# Designing a nanobody against a DUF5689 domain

How does a binder grip a surface made mostly of loops? This site, on the DUF5689 domain-containing protein of *Cesiribacter andamanensis*, mixes hydrophobic side chains, which favor burial, with glutamates and backbone amides, which give up water at a cost. A binder has to cover the first kind without leaving the second short of hydrogen bonds.

Target sequence: MRLLYILLLFVGLACEENAMELPPLQATGQLQPLEASYFMYGTHVLNGENGELLYALQSTSLNLDTYIGKSVRISGTRISGYPVEGGPVYLEVTQVEMLNR

Starting nanobody (VHH): EVQLVESGGGLVRAGGSLRLSCAASLRTSDLVIMFMGWFRQDPGKEREFVAAISMSSGSTSYPDSVKGRFTISKDNARNAVYLQMNNLKPEDTAVYYCAVNVLIRSTGGVHLYWGQGTQVTVSS

Computed backbone of the complex, before any changes:
């Protein structure tokens, strides 16, 4: 597929070059709706503790609106062909676990 | 599928104004426009973000290079957006592209559509 996978990405997590073929990615943060932004993909975003943009999100299996404003742990897979326009990694979300009440 | 019609480009002197328009036609009711926006590109350079607006909330976003000079607005009834460009400068010269983020209701997936572009030329 993409040649840069195995060796080119010095990426912090050393051993892997083809991180895109990993099992479902898990991440935690605050789930929010996507607002007008420089990247034009996704329906929602996952933001970190300081409000920093982590991921663009969509889900064909879940209604992410029900988690707006919640701290969550998500599981998802990277959507091929992204990022573009300098935007974030784009995830297809398959599970959401609410954190903290 | 989405079709985009862009208009309003042209030649203007520095300090002048132009208004760009973009209207989207949706072929099915399964599609929902979430965001519309504008990007611009000089030959041989990367595409640059110019403005975006949420079609639901009306929230907007601009880079510093155009903030205060450019204003994006919308017309939901026509699935259209407009870019008012004031105090134009020679560095604003570019091809301007309309961009549309579309949600597919039946799947929940999103797709990005691009216009064919309209030339804006600002002479000093």
């Amino acid at each position: 597929m993409r040649l840069l996978y195995i060796l080119l990405l010095f990426v912090g997590l050393a051993c892997e070059e083809n991180a895109m073929e990993l099992p479902p990615l898990q991440a935690t943060g605050q789930l929010q709706p996507l607002e007008a932004s420089y990247f034009m993909y996704g329906t929602h975003v996952l933001n970190g503790e300081n409000g920093e943009l982590l991921y663009a999100l969509q889900s064909t299996s879940l209604n992410l609106d029900t988690y707006i404003g919640k701290s969550v742990r998500i599981s998802g897979t990277r959507i091929s062909g992204y990022p573009v326009e300098g935007g974030p990694v784009y995830l297809e979300v398959t599970q959401v676990e609410m954190l903290n009440r | 599928e989405v079709q985009l019609v862009e208009s309003g480009g042209g030649l203007v002197r520095a300090g002048g104004s132009l208004r760009l328009s973009c209207a989207a036609s949706l072929r099915t009711s399964d599609l929902v426009i979430m965001f519309m926006g504008w990007f611009r590109q000089d030959p041989g350079k990367e595409r640059e973000f110019v403005a975006a607006i949420s079609m639901s909330s009306g929230s907007t976003s601009y880079p510093d290079s155009v903030k205060g000079r450019f204003t994006i607005s919308k017309d939901n009834a026509r699935n259209a957006v407009y870019l008012q460009m004031n105090n134009l400068k020679p560095e604003d010269t570019a091809v301007y592209y309309c961009a549309v983020n579309v949600l597919i209701r039946s799947t929940g997936g999103v797709h990005l559509y691009w216009g064919q572009g309209t030339q804006v030329t600002v002479s000093s």

None of these binders has been made or tested, so all structures and binding effects are predictions. Numbering runs sequentially along each chain and follows no antibody scheme.

At the start, binder residues F35, F39, N101 and L112 gather around the target's M40, and binder F49 rests against target S37 and Y38. Each round mutates the best design so far, called the current lead.

## Round 1: S to G at position 59

With S to G at position 59, the predicted affinity for the target stays about where it was. This CDR2 serine forms a hydrogen bond to target E35, whereas glycine only brushes target A36. The bond seems to be worth little, perhaps because water can replace it. The starting design remains the current lead.

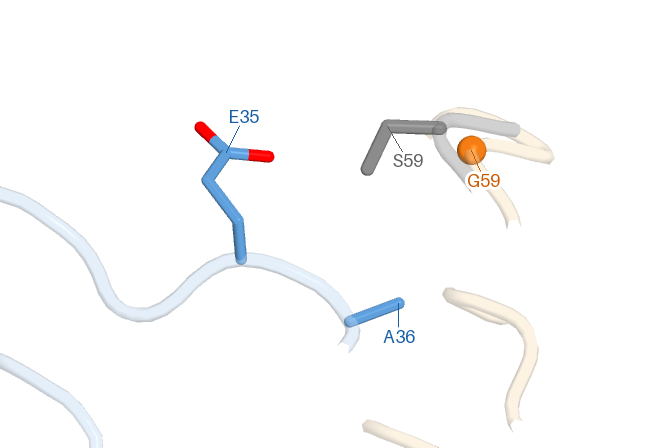
S to G at position 59, with the old residue in gray, the new one in orange, and target E35 and A36 in blue. Here and below, any dashes link polar atoms that lie close in one sampled model; the text follows the consensus of the predictions, so the two can differ.

## Round 2: F to W at position 35

Here is what F to W at position 35 does: it sharply lowers predicted affinity. In CDR1, F35 nestles among target L34, E35, A36 and M40, but the tryptophan variant cannot be placed reliably on the target. The double ring is probably too large for that space, so F35 stays.

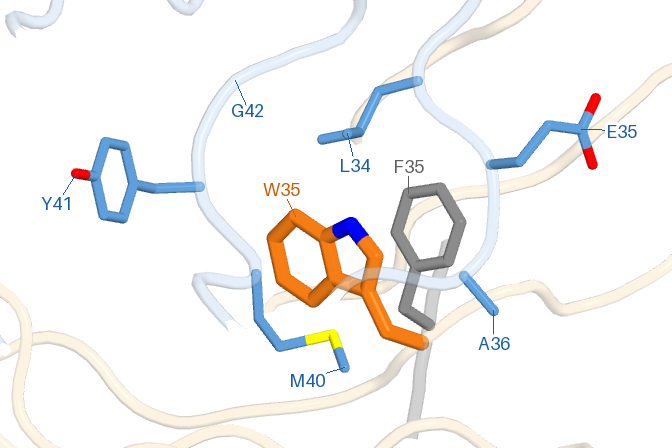
F to W at position 35, beside target L34, E35, A36 and M40.

## Round 3: V to Y at position 110

The variant with V to Y at position 110 is predicted to bind far more weakly than the current lead. V110, in CDR3, lies against target G42 while its backbone hydrogen-bonds to target Q58. With tyrosine, no dependable complex emerges. Packing against glycine means approaching the main chain closely, so a large ring may push the loop away. We keep valine.

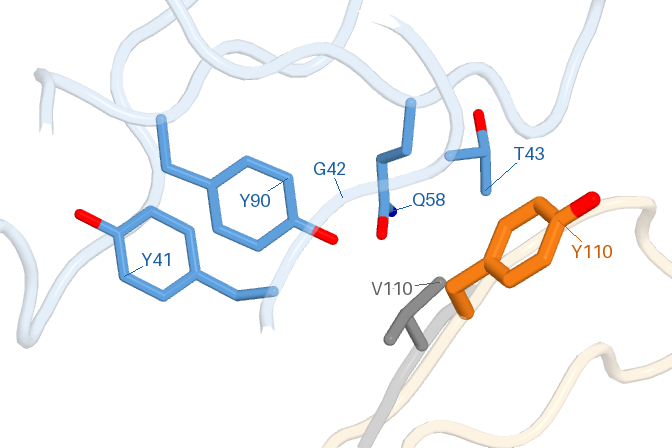
V to Y at position 110, near target G42, T43 and Q58.

## Round 4: N to W at position 101

Mutating N to W at position 101 makes the modelled binder much less sticky toward the target. N101, in CDR3, touches target M40 and hydrogen-bonds to the backbone of M40 and G42. The variant has no well-defined binding mode, plausibly because an indole cannot reproduce the bonds of a compact amide. Asparagine stays.

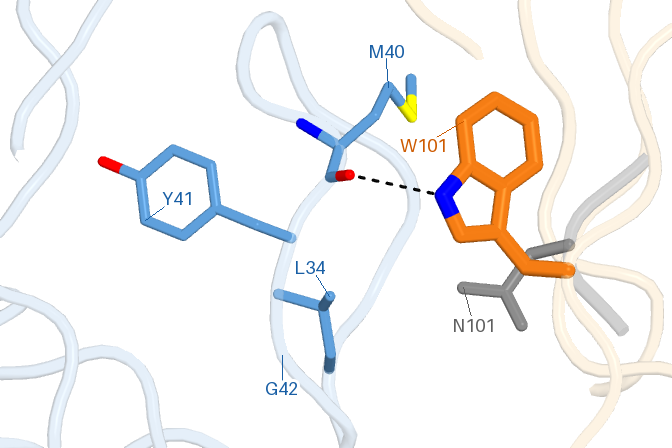
N to W at position 101, with target L34, M40, Y41 and G42.

## Round 5: A to E at position 99

With A to E at position 99, predicted affinity rises. Alanine, at the base of CDR3, hardly reaches target M40, while glutamate packs against it. No salt bridge appears for E99, so the gain may come from its length, with its methylene groups supplying surface for the methionine. This variant becomes the current lead.

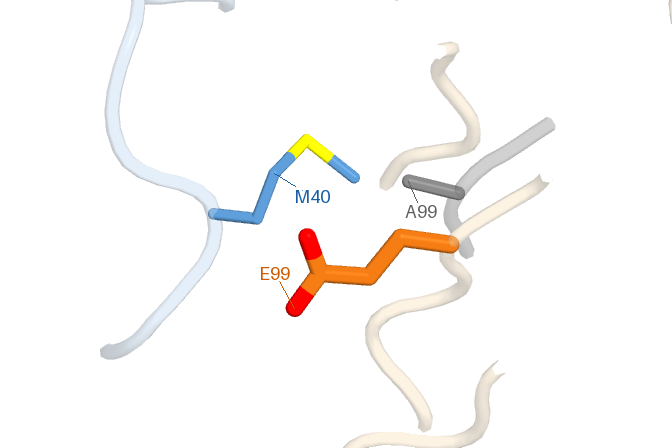
A to E at position 99, next to target M40.

## Round 6: N to H at position 101

N to H at position 101 greatly lowers computed affinity. In the current lead, N101 still bonds to the backbone of target M40 and G42; with histidine, the binder's placement becomes uncertain. Histidine can both donate and accept hydrogen bonds, which suggests that polarity is insufficient without the amide's size and geometry. The mutation is dropped.

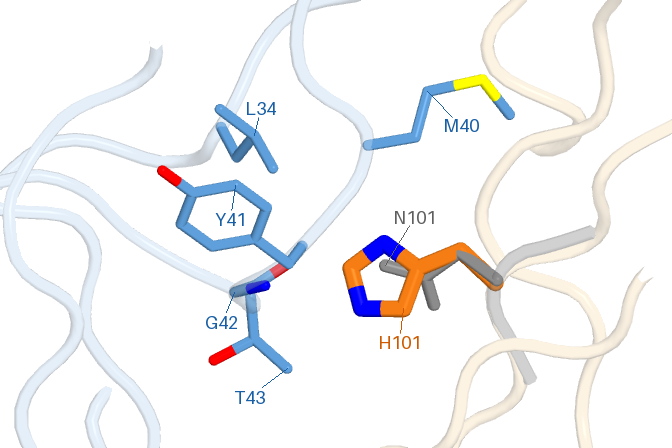
N to H at position 101, near target M40, Y41, G42 and T43.

## Round 7: S to Y at position 59

For S to Y at position 59, predicted binding is far weaker than that of the current lead. The serine that bonds to target E35 is gone, and no convincing complex forms in the model. Since glycine is tolerated here, tyrosine's bulk is a likelier cause than the missing bond. The lead is unchanged.

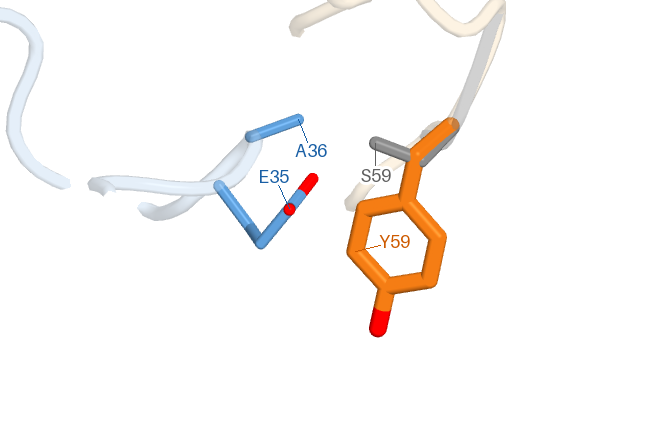
S to Y at position 59, overlaid on the earlier design's pose beside target E35 and A36.

## Round 8: S to F at position 59 and L to Y at position 103

Together, S to F at position 59 and L to Y at position 103 are expected to leave the binder much less sticky. Beforehand, binder S59 bonds to target E35 and binder L103 grazes target T43; afterward, the arrangement is unresolved. Phenylalanine may crowd position 59 much as tyrosine seems to, but either mutation could be responsible. Neither is kept.

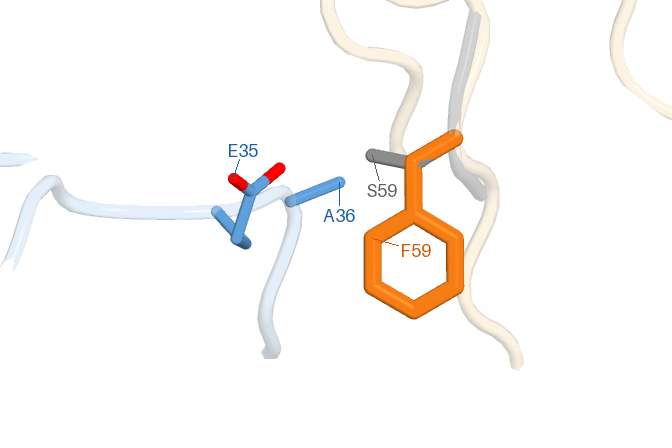
S to F at position 59, overlaid on the earlier design's pose beside target E35 and A36.

## Round 9: N to H at position 101 and T to R at position 107

With N to H at position 101 and T to R at position 107, predicted affinity falls steeply. In the lead, N101 holds the backbone of target M40 and G42, and T107 skims target S59 and T60. The variant has no trustworthy placement. H101 alone causes a large predicted loss, so we learn little about arginine and discard both.

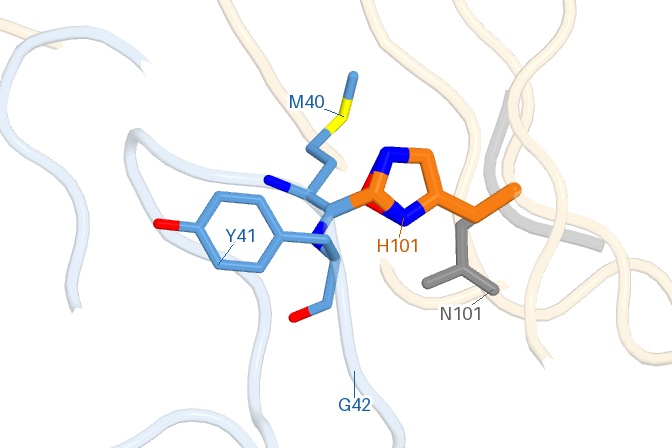
N to H at position 101, with target M40, Y41 and G42.

## Round 10: S to H at position 59 and G to Q at position 109

Here is what S to H at position 59 and G to Q at position 109 do together: they raise predicted affinity. H59 packs against target E35 in place of serine's hydrogen bond. In CDR3, G109 only brushes target Q58 and T60, whereas Q109 has the reach to hydrogen-bond to Q58. Either new contact could explain the gain, and both mutations join E99 in the current lead.

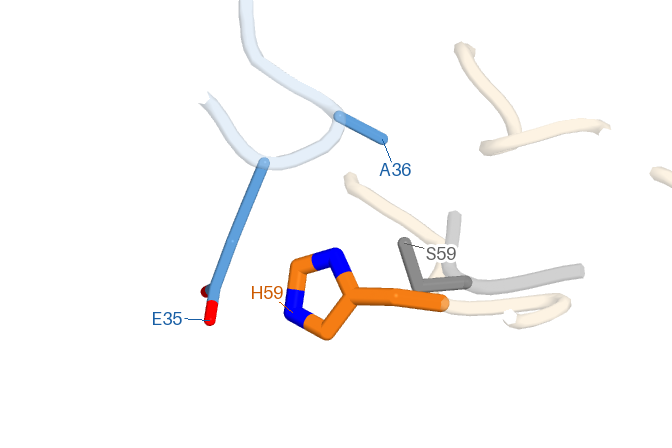
S to H at position 59, beside target E35 and A36.

## Round 11: T to S at position 107

The variant with T to S at position 107 has computed binding on par with the current lead. Both residues make only glancing contact with target S59 and T60, so threonine's methyl group appears to contribute little. The lead keeps T107.

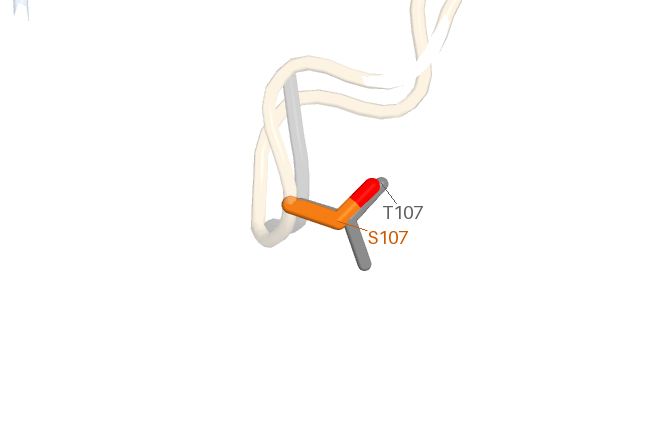
T to S at position 107, with no target residue close enough to draw.

## Round 12: F to Y at position 35 and G to V at position 108

Combining F to Y at position 35 with G to V at position 108 renders the modelled binder far less sticky. In the lead, F35 contacts target L34, E35, A36 and M40, and G108 lightly touches target Q58, S59 and T60. The variant's binding geometry is uncertain. The added hydroxyl may crowd its neighbors, or valine may disfavor a loop shape that glycine allows. Neither is carried forward.

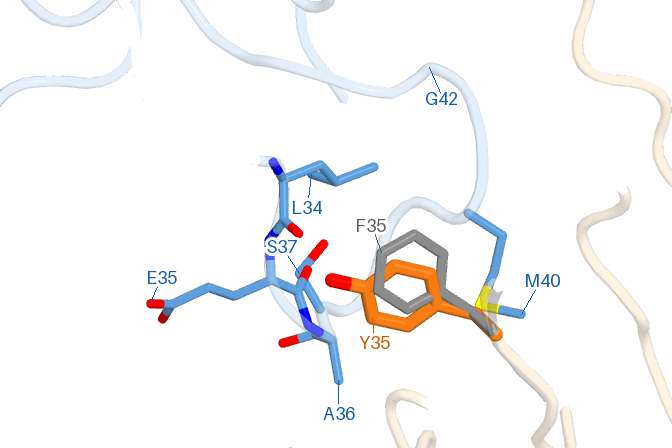
F to Y at position 35, overlaid on the earlier design's pose near target L34, E35, A36 and M40.

## Round 13: F to L at position 35

With F to L at position 35, predicted affinity rises. Leucine keeps the hydrophobic contacts with target L34 and M40 and gives up those with E35 and A36. Meanwhile, binder A52 comes to rest against target A36, suggesting that the smaller side chain lets the surfaces settle together. L35 enters the current lead.

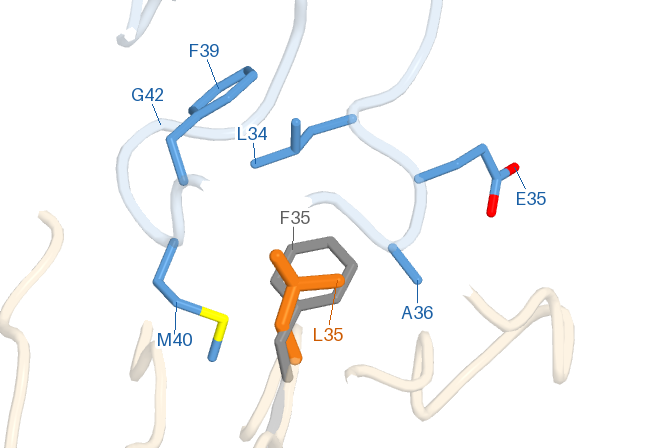
F to L at position 35, among target L34, E35, A36 and M40.

## Round 14: M to K at position 34

M to K at position 34 leaves predicted affinity essentially unchanged. Neither side chain makes a lasting contact with the target from this CDR1 position. A hydrogen bond appears between binder S54 and target E35, but brings no evident benefit. The lead retains M34.

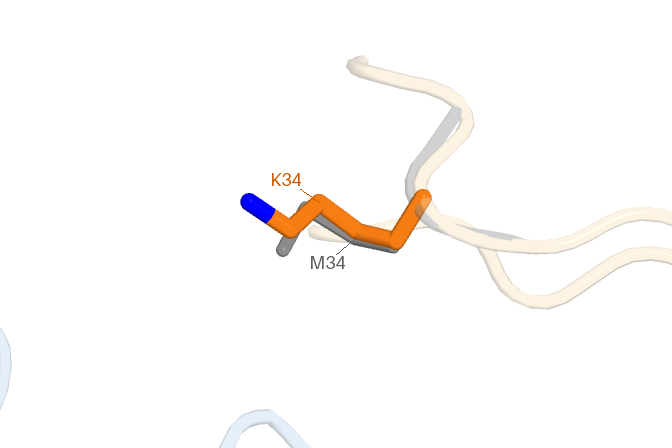
M to K at position 34, with no target residue near enough to show.

## Round 15: E to A at position 99 and T to P at position 107

For E to A at position 99 with T to P at position 107, predicted binding is far weaker than that of the current lead. A99 still contacts target M40, and P107 presses on target T60, which threonine only skims. Binder N101 and V110 gain packing against target M40 and T43, respectively, while binder L112 loses target Y41.

These contacts do not explain so large a drop. Undoing round 5 may contribute, as may proline's restriction of the CDR3 backbone. The lead keeps E99 and T107.

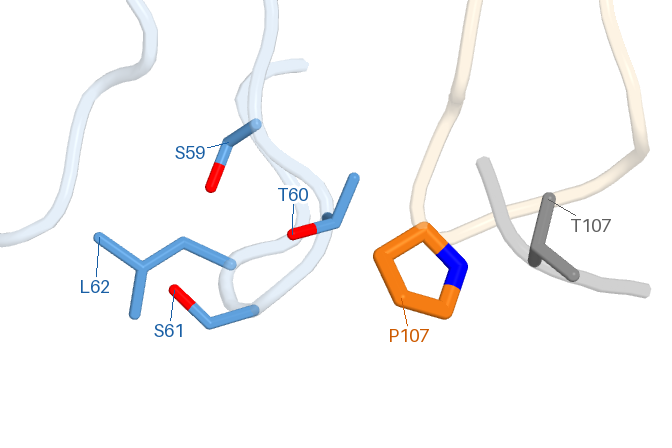
T to P at position 107, with the old binder overlaid on the new pose near target S59, T60, S61 and L62.

## Round 16: G to N at position 37 and L to Y at position 112

Mutating G to N at position 37 and L to Y at position 112 is predicted to make the binder much less sticky. In the lead, G37 just reaches target M40, and L112 lies against target M40 and Y41. The variant yields no reliable complex. Both mutations add bulk near the methionine, so crowding by either is plausible. Both are dropped.

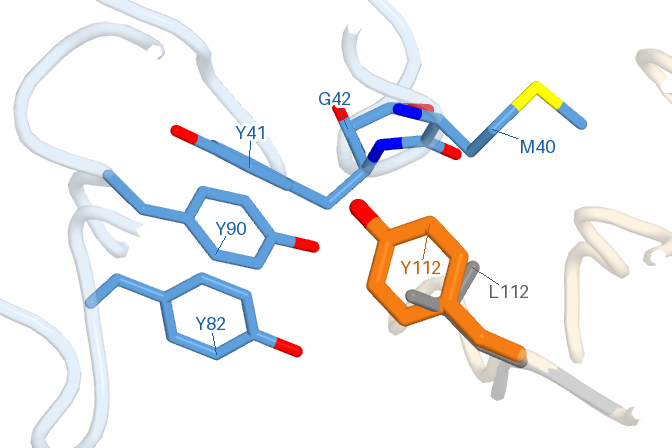
L to Y at position 112, overlaid on the earlier design's pose near target M40, Y41, Y82 and Y90.

## The final design

The best design is the lead from round 13, predicted to bind far better than the start. It carries F to L at position 35, S to H at position 59, A to E at position 99 and G to Q at position 109.

Final sequence: EVQLVESGGGLVRAGGSLRLSCAASLRTSDLVIMLMGWFRQDPGKEREFVAAISMSSGHTSYPDSVKGRFTISKDNARNAVYLQMNNLKPEDTAVYYCEVNVLIRSTGQVHLYWGQGTQVTVSS

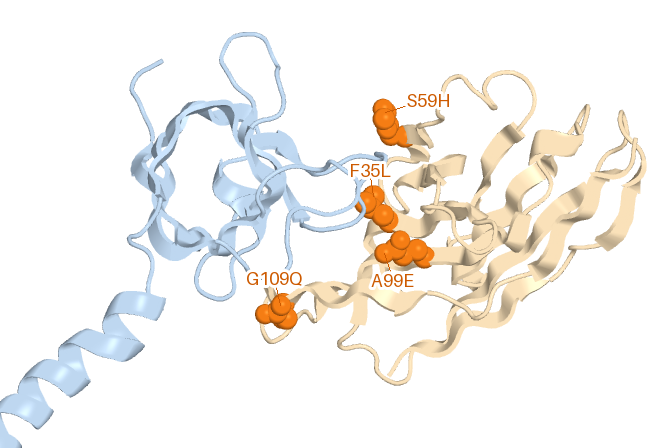
The final complex, with the target in pale blue, the binder in pale orange, and side chains that differ from the start as orange spheres.

## What this target wants from a binder

The predictions favor a snug enclosure for target M40, built from binder L35, F39, E99 and L112. Leucine suits position 35 better than the aromatic residues tried, and glutamate suits position 99 better than alanine, probably through its reach. They also favor asparagine at binder position 101, whose amide bonds to the backbone of target M40 and G42, and a compact residue such as valine at 110, whose backbone bonds to target Q58.

Around this center, binder F49 covers target S37 and Y38, binder A52 and S61 meet target A36, and binder R47 forms a salt bridge with target E85. Target E35 takes a hydrogen bond from binder S57 and packs against binder H59, which also bonds to the backbone of target A36. H59 and Q109 are supported only as a pair, and the bond from Q109 is not among the final model's contacts.

The predictions disfavor tryptophan at binder position 35, tyrosine at 59 or 110, and histidine or tryptophan at 101. Added bulk at 37 and 112 is also suspect, though assessed only in combination. Overall, they favor moderately sized side chains that fit closely around the target's methionine and preserve the hydrogen bonds to its backbone.